# Mutational analysis of a nanobody designed against a bacterial thioesterase domain-containing protein

The target was a bacterial thioesterase domain-containing protein: MADSEQDKRDRLARQFIEALPFARALGLELTRIGEGEAEITLPWRDDLVGDPEAGVIHGGAVSALMDTCGGAAVMSHADVPAGTATLDLRLDYMRPATPGQALRAVAHCYHVTRSVAFMRAEAFDDDASRPVAAATGAFTVER

The starting nanobody, numbered sequentially along its chain, was: QVQLQESGGGLVQPGGSLRLSCAASGTDVGDSTMGWYRQAPGKERELVASITIASFTDYAESVEGRFTISRDNVKNTLYLQMNSLKPEDTAMYYCRDGFDSSWGQGTQVTVSS

The predicted pose of the binder on its target:
Amino acid sequence: MADSEQDKRDRLARQFIEALPFARALGLELTRIGEGEAEITLPWRDDLVGDPEAGVIHGGAVSALMDTCGGAAVMSHADVPAGTATLDLRLDYMRPATPGQALRAVAHCYHVTRSVAFMRAEAFDDDASRPVAAATGAFTVER
Amino acid sequence: QVQLQESGGGLVQPGGSLRLSCAASGTDVGDSTMGWYRQAPGKERELVASITIASFTDYAESVEGRFTISRDNVKNTLYLQMNSLKPEDTAMYYCRDGFDSSWGQGTQVTVSS
């Protein structure tokens, strides 16, 4: 089976996520990837609760999920030849995630310059139409 | 300030097709998750289809394979192509921005012999 350029980028993106100790510790799973887009899930875990009274997941877990998903999307983009690292990530937390529900992030790398890639991301609980959080980010383009 | 205007509903026989449109202003349909919902008489409003900023789509099981959500970022319009329509699809249909909590007027779809 011949390796396409996209298949190579997809493998690198998966290797990138699997090699991250923090992503492994959180249990992040890559569920969709291709052509500058990615989807990653974060399973519900009681030890990730930031507000024990409300049962709301810590914002740091949400940001780690969305940052990792953005990096995967960037890595899968045709114009990103090697690797990437986060330069800037801005998150807006729109509503608390529903306790007990896994989170799902989706990201889209919408622009790549010679040295910087730009992406948007959203995170969801079980409600696929109402994001818990939204993000924009800038990432390096390694050669 | 966000305005979403649904159109394209009507009366159709079982097995027929309709395409619903959702013209947006005050927001860009490509910058957020968009969804189509429906509400039949006496029932709760339910999500029919959604499309994410990454162009990933999700469908209710009752419509999967028959309905297709899409968008045109140039026209700033969201679409729902409905094929193989059944009487159970009769409902008022609404589009929604994932960050907006308000509902528009909707467009009525009626499937009857």

All structures and effects described here were computational predictions, and none was tested experimentally.

(1) The I53R/F56W mutant's predicted affinity for the target decreased sharply relative to its parent, the starting nanobody. In the parent's CDR2, Ile53 lay against target Arg120, Ala121 and Glu122, while Phe56 covered target Arg32, Glu37, Ala38, Glu39 and Val106. The mutant could not be placed reliably. Repulsion from target Arg120 or crowding by the larger ring may have been responsible, and neither mutation was kept.

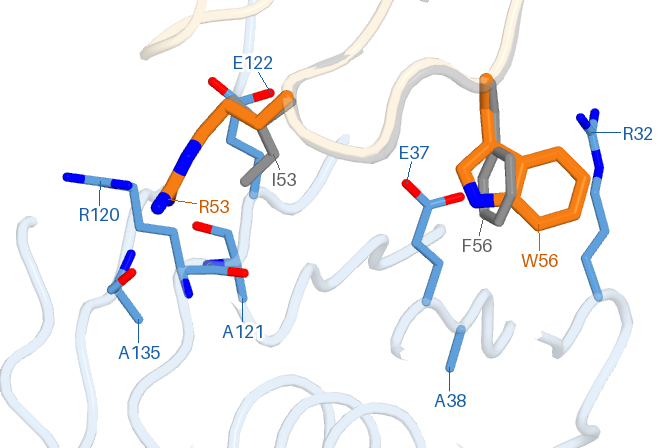
I53R/F56W overlaid on the parent's pose near target Arg32, Glu37, Arg120 and Glu122, with old side chains in gray, new ones in orange and target residues in blue. Only one of the repeated predictions is pictured each time, with dashes for its possible hydrogen bonds; the text counts only contacts that most of the models share.

(2) The S50T/D58E mutant was expected to keep roughly the affinity of the parent. Binder position 50 remained marginal to the interface. Binder Asp58 had formed salt bridges with target Arg32 and Arg104, whereas the longer Glu58 kept only the latter and lay near the like charge of target Glu39. These changes had no evident net cost, but the parent was retained.

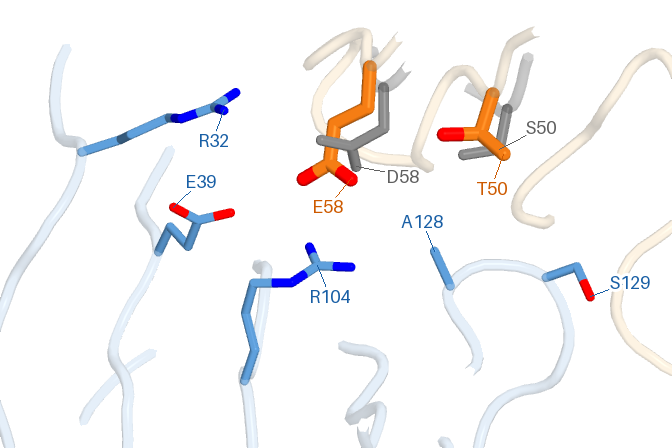
S50T/D58E with target Arg32, Glu39, Arg104 and Ala128.

(3) Computed affinity following T52Y turned out higher. Binder Thr52 had rested on target Val106 and Phe124. Tyrosine preserved both contacts, reached target Ala128 and hydrogen-bonded to target Arg104, suggesting that a ring with a polar tip suited this hydrophobic patch and its charged rim. Nearby, binder Ser55 gained hydrogen bonds to target Glu37. T52Y was carried forward.

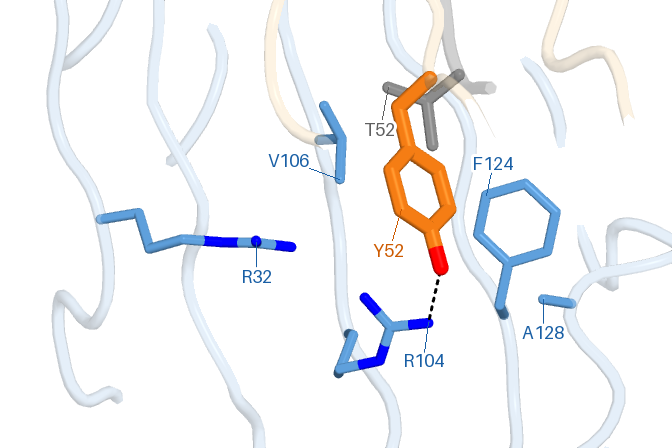
T52Y with target Arg104, Val106, Phe124 and Ala128.

(4) In the F99R mutant, the modelled association with the target was weaker than in the parent. Phe99, in CDR3, had packed against target Met94, Glu122, Pro131 and Ala134, while arginine found no lasting partner in this background. The uncompensated loss of packing probably explained the decline, and the parent stood.

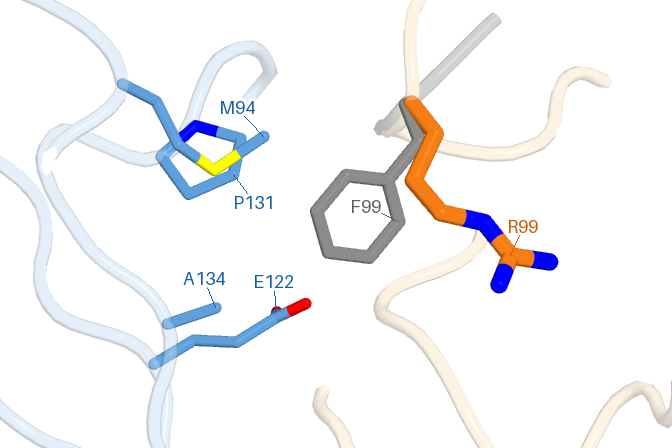
F99R with target Met94, Glu122, Pro131 and Ala134.

(5) The CDR2 pair A54G/F56R greatly weakened predicted binding. Binder Ala54 had leaned on target Glu37, which glycine only grazed. Arg56 formed a salt bridge with target Glu39, but gave up most of the phenylalanine's packing and brought positive charge close to target Arg32 and Arg104. Binder Asp58 lost its bridges to both arginines. Arg56 therefore seemed the likelier cause, although it was not tested alone, and the pair was discarded.

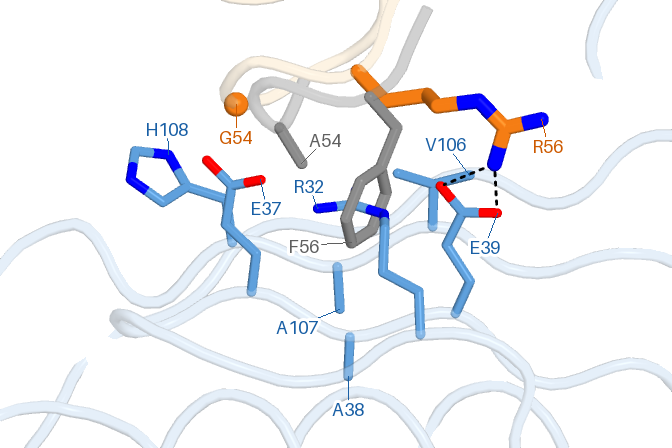
A54G/F56R with target Arg32, Glu37, Glu39 and His108.

(6) Applied to the parent, D31Q/G98S was predicted to favor binding. In CDR1, Asp31 had originally formed a salt bridge with target Arg120 but scarcely reached it in this parent, whereas Gln31 packed against it. In CDR3, Ser98 added a glancing contact with target Glu122 to those glycine had made with target Ser129, Arg130 and Pro131. Either mutation may have contributed, and both entered the parent.

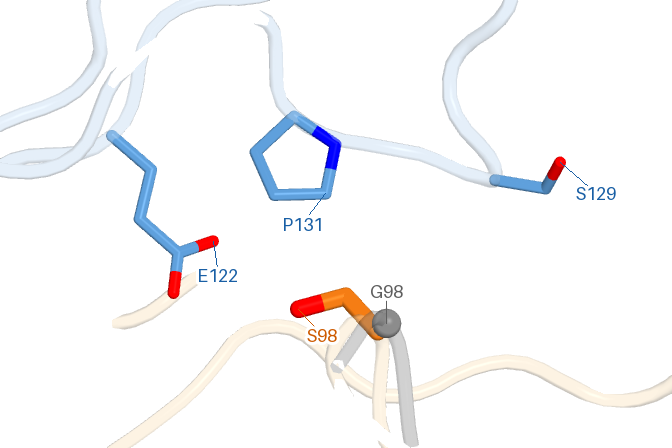
G98S with target Glu122, Ser129 and Pro131.

(7) The S50G/T57I mutant's computed affinity decreased. Binder position 50 lost its faint contact with target Ala128, while position 57 kept its backbone hydrogen bond to target Arg32. Binder Tyr37 and Arg96 even gained interactions with target Ser129, so the contacts did not explain the loss. The parent was unchanged.

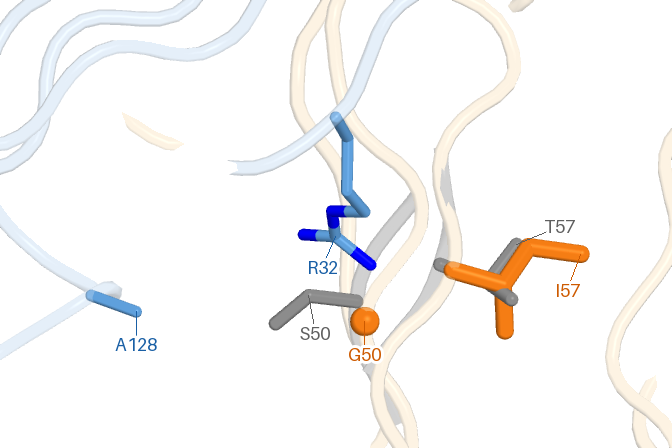
S50G/T57I with target Arg32 and Ala128.

(8) The A54Y/F56Y mutant was expected to lose much of its affinity. In the parent, Ala54 sat against target Glu37 and His108, and Phe56 spanned the target strands bearing Arg32 and Glu39. No dependable model of the mutant complex emerged. A large ring at position 54 or an added hydroxyl at 56 may have been hard to accommodate, and both were dropped.

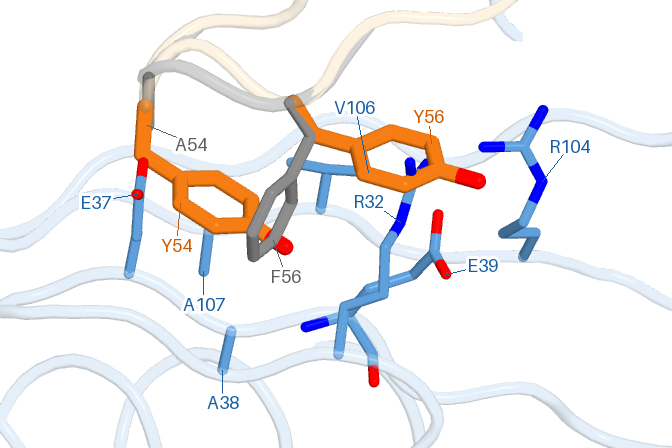
A54Y/F56Y overlaid on the parent's pose near target Arg32, Glu37, Glu39 and Val106.

(9) Predicted affinity following A54H turned out far lower. Replacing the binder's methyl group beside target Glu37 and His108 with an imidazole-bearing side chain again left the binding arrangement uncertain. This mutation acted alone, which strengthened the inference that position 54 had little room for a ring. The parent kept its alanine.

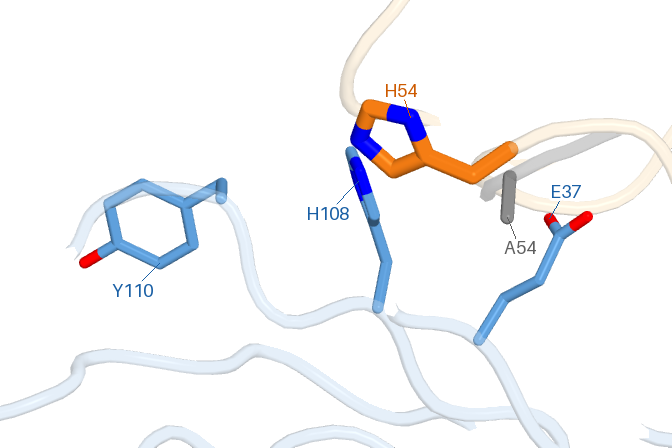
A54H overlaid on the parent's pose near target Glu37, His108 and Tyr110.

(10) In the D100S mutant, modelled binding was stronger than in the parent. Neither residue at this CDR3 position made a persistent target contact, so the effect was presumably indirect. Binder Tyr37 and Ser98 gained hydrogen bonds to the backbone of target Ser129 and Ala128, respectively, and binder Arg96 settled against Ser129. Meanwhile, binder Phe99 lost its packing with target Glu122 and Pro131. Removing the charge may have let CDR3 sit differently, and D100S was adopted.

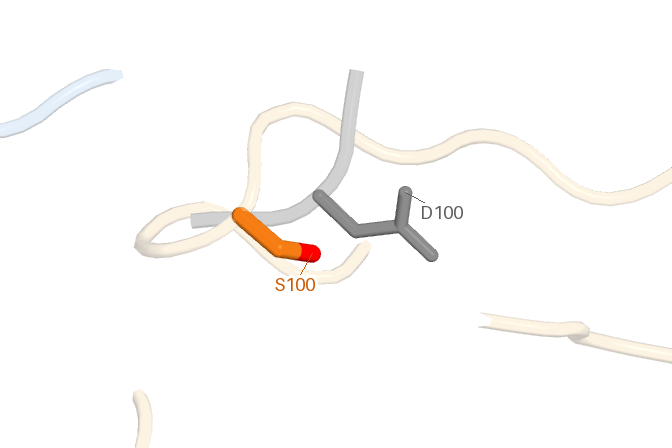
D100S, with no target residue near enough to be drawn.

(11) Spanning CDR1 and CDR2, T33A/S50K severely weakened predicted binding. Binder Thr33 had held target Glu122 through both backbone and side-chain hydrogen bonds and packed against target Phe124, while binder Ser50 only brushed target Ala128. The mutant had no well-defined placement. Loss of the threonine hydroxyl and insertion of a long, charged lysine were both plausible causes, and neither change was retained.

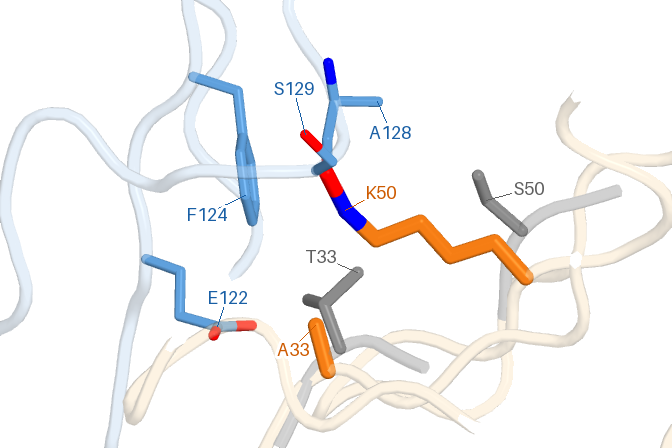
T33A/S50K overlaid on the parent's pose near target Glu122, Phe124 and Ala128.

(12) Applied to the parent, A54G/F99R favored binding in the predictions. Gly54 loosened the contact with target Glu37, and a few interactions lapsed elsewhere, including that of binder Phe56 with target Val106. Whereas Phe99 had touched target Met94 and Ala134, Arg99 packed against Met94 and formed a salt bridge with target Glu122. That bridge, absent in mutant 4, probably helped. It may have been enabled by Gly54 or by the intervening mutations, such as removal of the neighboring binder Asp100. This mutant became the parent.

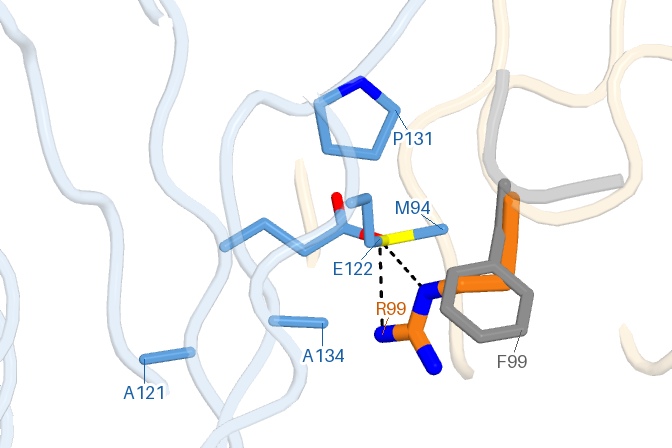
F99R with target Met94, Ala121, Glu122, Pro131 and Ala134.

(13) The S32K/G54S mutant's modelled affinity decreased. Binder Lys32, like the serine before it, only skimmed target Glu122, and Ser54 restored packing against target Glu37. In CDR3, Ser98 gained a hydrogen bond to target Glu122, but both it and Arg96 lost their hold on target Ser129. That loss may have mattered, though it could not be assigned to either mutation. The parent was retained.

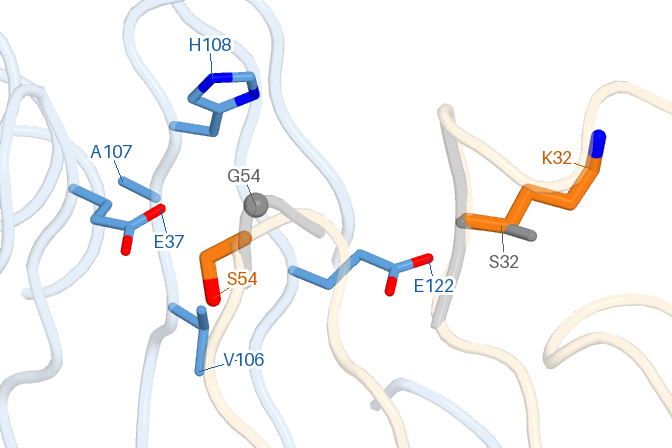
S32K/G54S with target Glu37, His108 and Glu122.

(14) The F56L/S98V mutant was predicted to lose affinity. Leu56 still reached target Arg32 and Glu37, with a backbone hydrogen bond to the latter, but lacked the ring's contacts with target Ile33, Gly34, Ala38 and Glu39. Val98 added packing against target Phe124 and Pro131, while binder Thr33 lost its backbone hydrogen bond to target Glu122. The losses apparently outweighed the gains, and the pair was set aside.

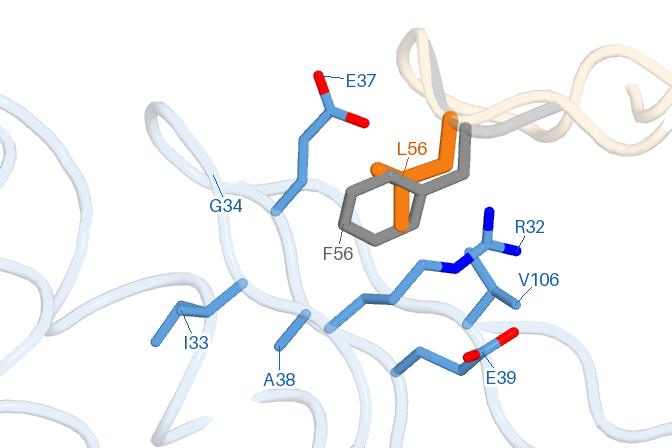
F56L with target Arg32, Ile33, Gly34, Glu37, Ala38 and Glu39.

(15) Computed affinity following T33F turned out much lower. Binder Phe33 kept the backbone hydrogen bond to target Glu122 and the contact with target Phe124, and also reached target Ala128. It could not, however, replace threonine's side-chain hydrogen bond to Glu122. Together with mutant 11, this suggested that the hydroxyl mattered more than added hydrophobic surface. Thr33 was kept.

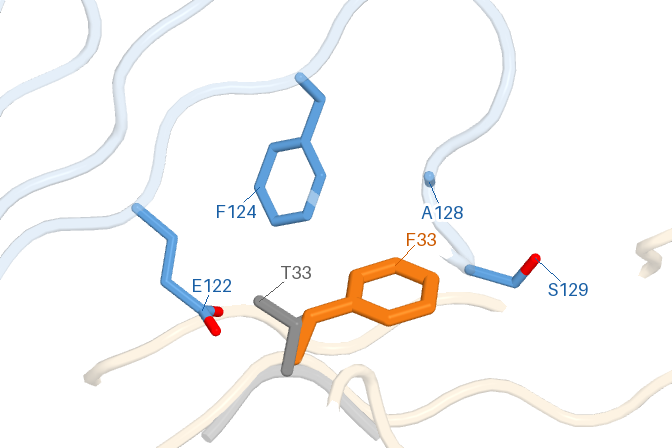
T33F with target Glu122, Phe124, Ala128 and Ser129.

The best design overall was mutant 12, which carried D31Q/T52Y/A54G/G98S/F99R/D100S. It was predicted to bind far better than the starting nanobody, through a confidently modelled interface.

Its sequence was: QVQLQESGGGLVQPGGSLRLSCAASGTDVGQSTMGWYRQAPGKERELVASIYIGSFTDYAESVEGRFTISRDNVKNTLYLQMNSLKPEDTAMYYCRDSRSSSWGQGTQVTVSS

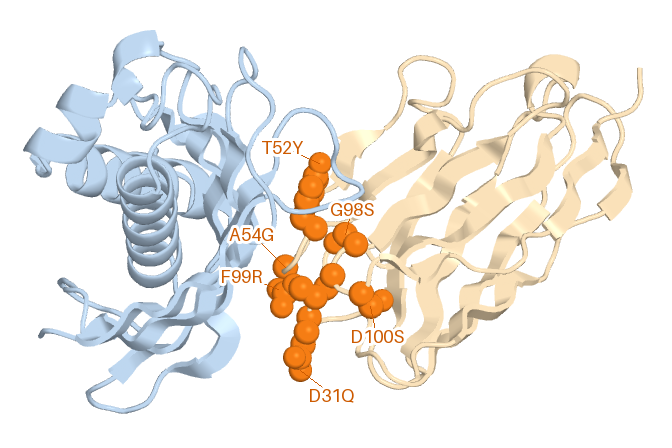
The final complex, with the target in pale blue, the binder in pale orange and side chains that differ from the start as orange spheres.

Overall, the predictions favored a binder that covered the target's strands with aromatic and aliphatic CDR2 side chains. Tyr52 lay over target Val106 and Phe124 and bonded to Arg104, Phe56 spread across the patch around target Arg32 and Glu39, and Ile53 sat beside target Arg120. Polar partners surrounded this core: an acid at binder position 58 for target Arg32 and Arg104, and the Thr33 hydroxyl for target Glu122, joined by Arg99 in the final background. Binder Tyr37, Arg96 and Ser98 held the target loop at Ser129. The predictions also favored alanine or glycine at binder position 54 and serine over aspartate at 100. They disfavored rings at binder positions 33 and 54, as well as every mutant that replaced Phe56, although that residue was never changed alone.